The target is a bacterial polymerase beta nucleotidyltransferase domain-containing protein.

Target sequence: MNLIKSIQRTIKKDSRVVFAYLYGSVLEGDKYRDIDIGIYITEGHDPFIVSSNIETALSAETGISPDNFDIRVINQVSSLLYLRRVINGQLLVDKDLDLRGDFIESFSMQYRESEGVLMEAYRCI

Starting binder sequence: SEQFREAIKALVREFIIDGIDDPAEREELGKEFLEAVLELLAPFGNIEQIKKVTEEVLDEALNQ

Computed backbone of the complex, before any changes:
């Protein structure tokens, strides 16, 4: 079982995860230091608890040190460049196509709005 | 140009800082931010001023 398939299977088993992306240097084929995963979870769960649970499960399944996993809940992340890195990565799990589509559309609208703010400010140079 | 500088500051917060605590990650995102700004604005000119102001704002915001 290759690493990505093991990660997909492990994360898919967690009923709290709605969708998840693999991103960062592991996708670029480099000798990686961290395995970066962004997860969108159902409401009513503590992001720290969920991310810690998944880190532990991934370590147990893969034999890789938990310190090598960077699991981040993305439900409330507002950093637009971080989110761009995540959604341009590899989709691992998608249990709700419409919810994920709405998330991506919201990001795209915010990104475009911010570009508009920058264009307007440029006119004041 | 003060209005442009203030817009860059606000966008650095929105694009990079909020939700990101790791300095190395912020530095990587800062490089991506500069590239995105230049890609958007370079067709309109003032590339050296845009780059200078953006790099100054990034340095102030991210290298604390």

Every structure here, and every verdict on whether binding rises, falls or holds, comes from computation rather than measurement.

## Variant 1: F4M

We begin with the starting design as our reference. In the binder's first helix, F4 lies against the target's L118, A121, Y122 and I125. With F4M, predicted binding is weaker. Methionine still reaches A121 and Y122 but loses L118 and I125, so a slim, flexible chain probably covers this hydrophobic patch less well than a ring.

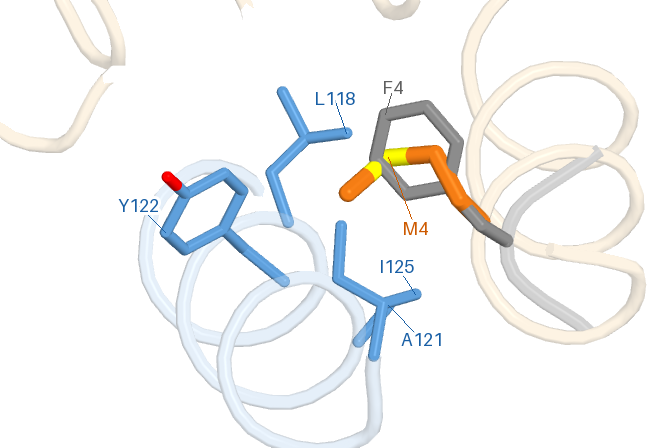
F4M beside the target's L118, A121, Y122 and I125, with the old side chain gray, the new one orange and target residues blue. Here and below, any dashes link polar atoms that lie close in one sampled model; a bond that most other predictions lack is treated as absent in the text.

## Variant 2: E32Q

In the binder's second helix, E32 rests against the target's R85. Make the substitution E32Q, and the modelled interface deteriorates. No reliable pose emerges, but glutamine keeps the shape while dropping the charge, which suggests that attraction to the arginine matters.

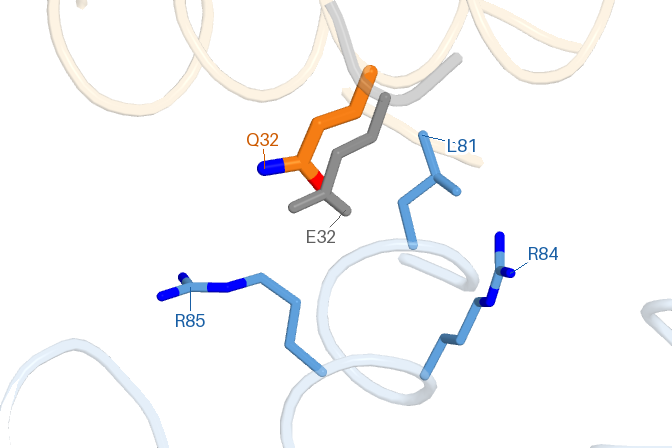
E32Q with the target's L81, R84 and R85.

## Variant 3: E25Q and Q49W

The binder's E25, in helix two, forms a salt bridge with the target's R72, while Q49, in helix three, only grazes the target's I125. Together, E25Q and Q49W give lower predicted affinity and an uncertain pose. The missing charge or the bulky tryptophan could be responsible.

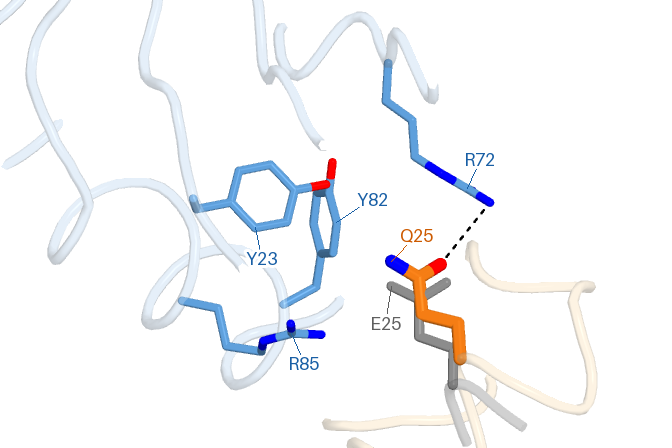
E25Q with the target's Y23, R72, Y82 and R85.

## Variant 4: E14D and L40M

E14, in the binder's first helix, touches the target's L80 and hydrogen-bonds to S114. The binder's L40, in helix two, meets E115, L118 and M119. Combining E14D with L40M is inferior by the score. Without a dependable pose, we cannot separate the effect of a shorter acid from that of a more flexible hydrophobic chain.

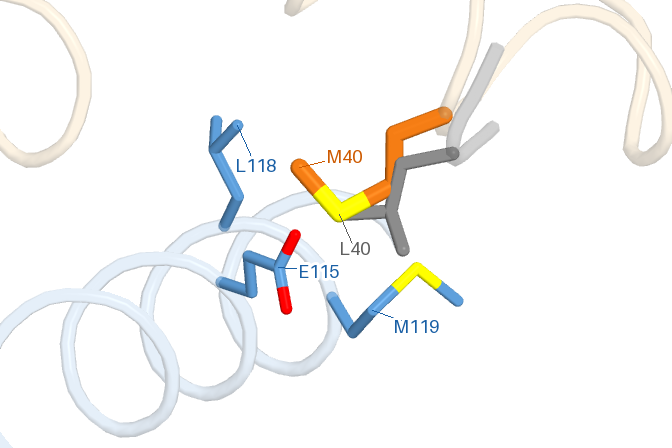
L40M with the target's E115, L118 and M119.

## Variant 5: E32T

Back to the binder's E32, which leans on the target's R85, now with E32T. Predicted binding is weaker, and the binder's placement is unclear. Threonine, like glutamine, is neutral, again pointing to the charge. It is also shorter and less comfortable in a helix.

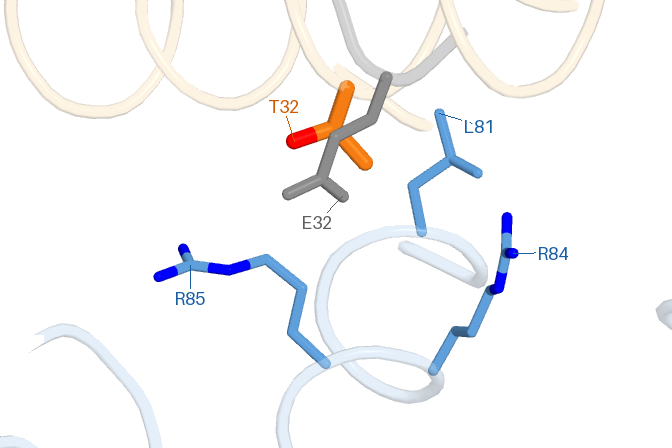
E32T with the target's L81, R84 and R85.

## Variant 6: D18E

In the loop after the binder's first helix, D18 brushes the target's S78 and S79. D18E leaves predicted affinity about the same. Glutamate makes equally faint contact, so the extra length seems to find nothing useful. We keep the reference.

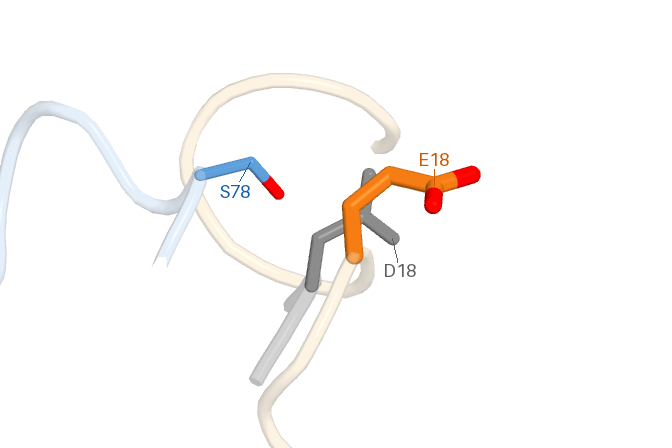
D18E beside the target's S78.

## Variant 7: E25Y and L41V

This variant pairs E25Y with L41V, both in the binder's second helix. E25 makes the salt bridge to the target's R72, and L41 sits against L118 and Y122. The modelled interface deteriorates, with no trustworthy pose. Tyrosine cannot form a salt bridge and valine has less reach than leucine, so either could contribute.

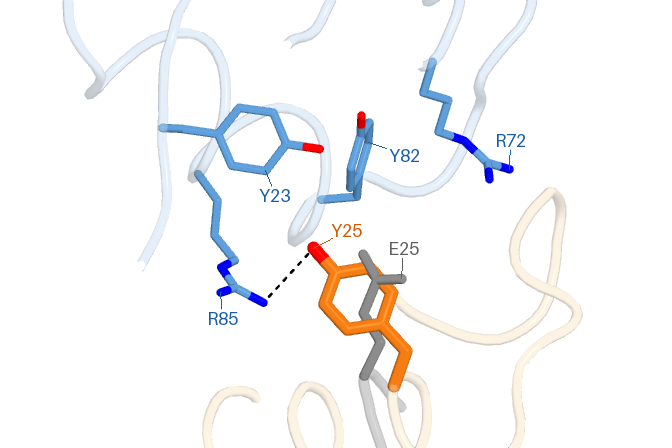
E25Y with the target's Y23, R72, Y82 and R85.

## Variant 8: F15H

F15, in the binder's first helix, nestles against the target's L80, L81, Y111 and S114, while its backbone hydrogen-bonds to S79, L80 and L81. With F15H, predicted binding is essentially unchanged, and the reference stays.

Histidine keeps the S79 bond and the packing on L80 and L81, and hydrogen-bonds to the backbone of L80. Yet it loses Y111, S114 and the backbone-to-backbone bonds. The binder's L11 and E14 also lose S114, and E14 loses L80. Perhaps a flat ring with a polar bond compensates, but the contacts don't really explain the tie.

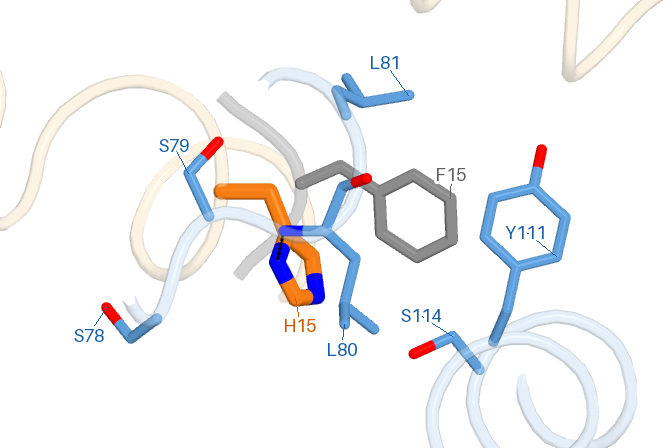
F15H with the target's S78, S79, L80, L81, Y111 and S114.

## Variant 9: S1K and F4L

At the binder's tip, S1 makes glancing contact with the target's C124, and F4 covers L118, A121, Y122 and I125. With S1K and F4L, predicted affinity is far lower, and no pose is convincing. Losing the ring again is a plausible cause, though the lysine may share the blame.

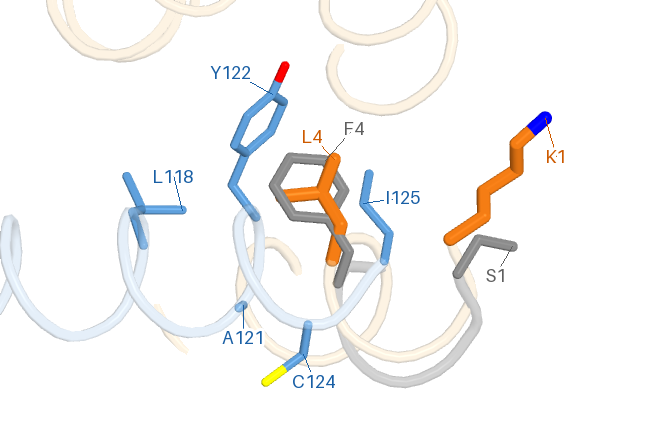
F4L and S1K with the target's L118, A121, Y122, C124 and I125.

## Variant 10: E14K

E14K reverses the charge of the binder residue that touches the target's L80 and hydrogen-bonds to S114. Predicted binding is stronger, and this becomes the reference.

K14 gives up the S114 bond, still lies against L80 and adds a backbone-to-backbone hydrogen bond with it. Farther away, the binder's Q49 settles onto I125. Lysine may suit the target's nearby acidic E113 better than a negative residue does, although no salt bridge appears.

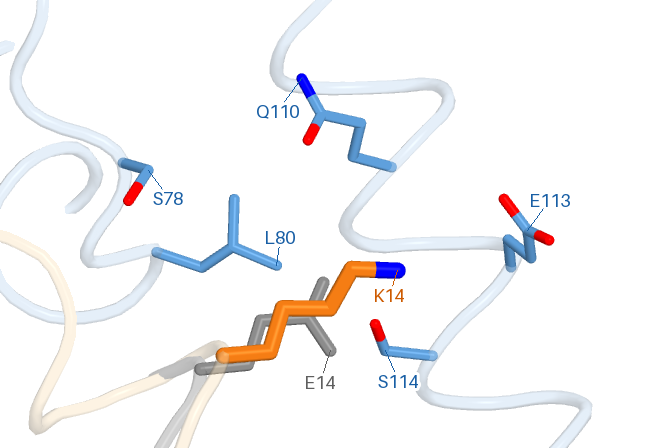
E14K with the target's S78, L80, Q110, E113 and S114.

## Variant 11: L29I

In the binder's second helix, L29 contacts the target's L81, Y82 and R85. Its isomer, introduced by L29I, is inferior by the score. Isoleucine keeps L81 and R85 but misses Y82. Backbone hydrogen bonds also vanish, from the binder's F15 to L80 and L81 and from its D18 to S79. Branching closer to the backbone may unsettle the fit along this stretch.

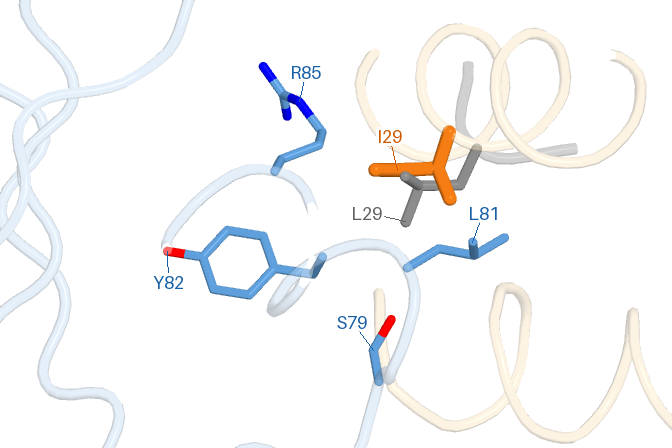
L29I with the target's S79, L81, Y82 and R85.

## Variant 12: F15I

F15I replaces the binder's ring that meets the target's L80, L81, Y111 and S114. Predicted affinity is lower. Isoleucine still touches L80 and L81, but loses Y111, S114 and the backbone bond to L81. Elsewhere in the binder, K14 stops packing against L80, D18 loses its backbone bond to S79, and L41 leaves L118. Since histidine was tolerated in the earlier reference, a flat shape may matter more here than hydrophobicity.

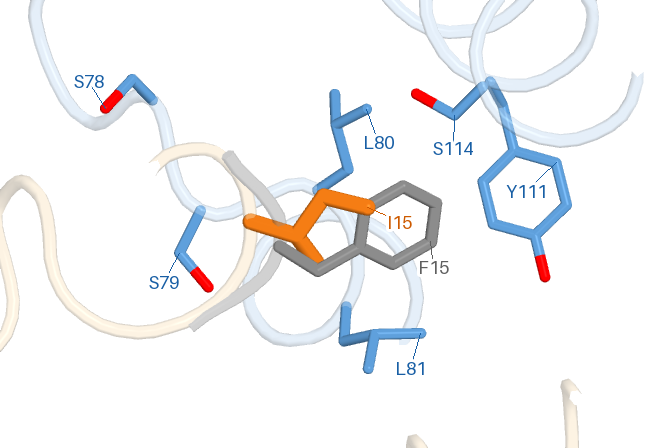
F15I with the target's S78, S79, L80, L81, Y111 and S114.

## Variant 13: E32Y

In the current reference, the binder's E32 touches the target's L81 and forms a salt bridge with R85. With E32Y, the modelled interface deteriorates sharply and no credible pose remains. Every neutral replacement here has fared poorly, so charge is the likely common factor, with tyrosine's bulk perhaps adding to the cost.

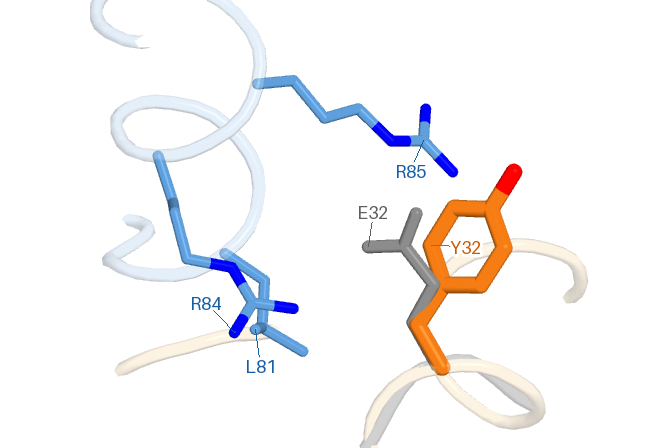
E32Y laid onto the earlier design's pose, with the target's L81, R84 and R85.

## Variant 14: S1V and F33S

The binder's S1 now shares a backbone hydrogen bond with the target's C124, and F33, in helix two, presses on L81. S1V with F33S makes predicted binding much weaker and leaves the pose unresolved. A small polar serine could expose L81 or loosen the binder's own core, but we cannot separate that from the valine's effect.

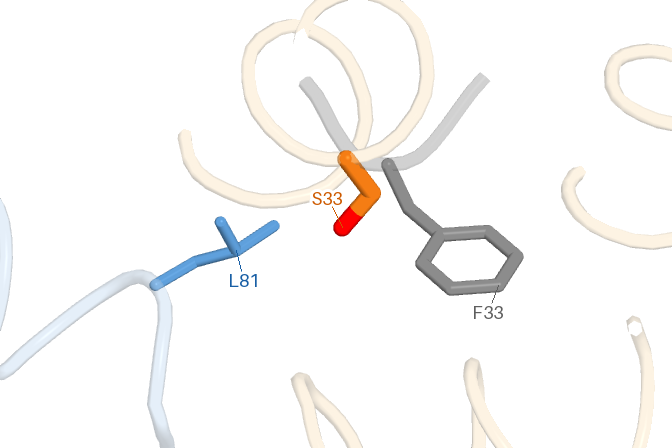
F33S beside the target's L81.

## Variant 15: A36T

Also in the binder's second helix, A36 is only just in contact with the target's Y111. A36T is superior by the score and takes over as the reference. Threonine hydrogen-bonds to the target's R84, and the backbone of the binder's D18 gains a bond to S78. The likely advantage is a hydroxyl that gives the arginine a partner where alanine offered none.

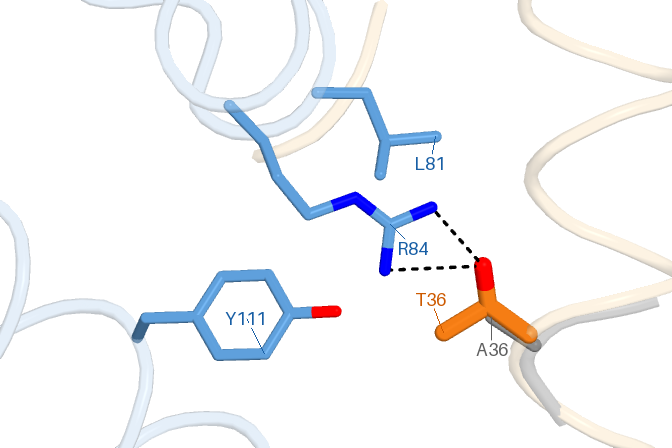
A36T with the target's L81, R84 and Y111.

## Variant 16: E28D and Q49K

The binder's E28, in helix two, forms a salt bridge with the target's R85, and its Q49 rests on I125. With E28D and Q49K, predicted affinity is higher, so both are carried forward. Aspartate keeps the bridge, lysine stays on I125, and the binder's loop residue N46 now touches I125 too. That extra packing may help, but neither substitution can be credited alone.

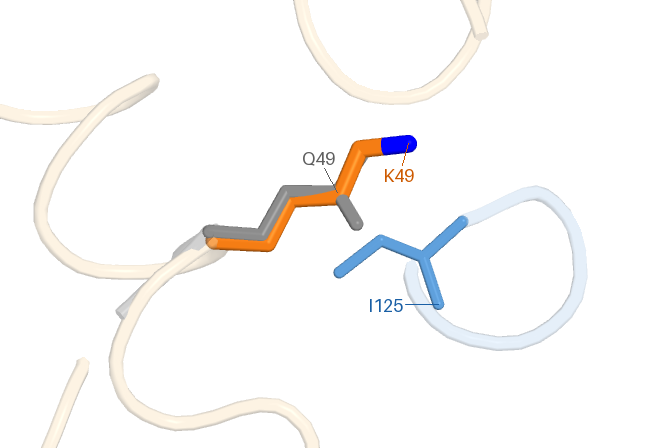
Q49K beside the target's I125.

## What the predictions favor

This last variant is the best overall. It carries E14K, E28D, A36T and Q49K, has a confidently modelled interface and is far superior to the start by the score.

Final binder sequence: SEQFREAIKALVRKFIIDGIDDPAEREDLGKEFLETVLELLAPFGNIEKIKKVTEEVLDEALNQ

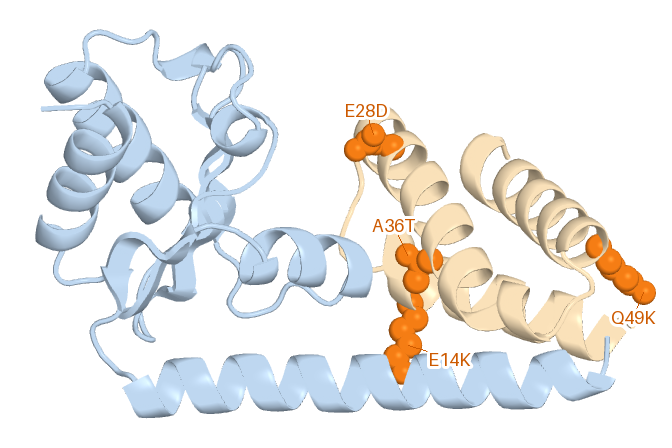
The final complex, with the target pale blue, the binder pale orange and the side chains that differ from the start as orange spheres.

The predictions favor hydrophobic cover for the target's helical face from L118 to I125. The binder supplies it with F4, I8, L11, V37, L40, L41, F44 and I50, although most of these were never varied. Position 4 prefers phenylalanine to methionine.

Around the target's S78 to Y82, shape and backbone hydrogen bonds appear to count. The binder does best with a flat ring at 15 and leucine at 29, and isoleucine suits neither. Lysine is favored over glutamate at 14, and either acid serves at 18.

The target's arginines call for acidic or polar partners: glutamate at binder position 32 for R84 and R85, threonine at 36 for R84, and an acid at 28 for R85. The clearest thing to avoid is a neutral residue at 32. Keeping E25 opposite R72 and F33 against L81 also looks prudent, though both were only replaced alongside other substitutions.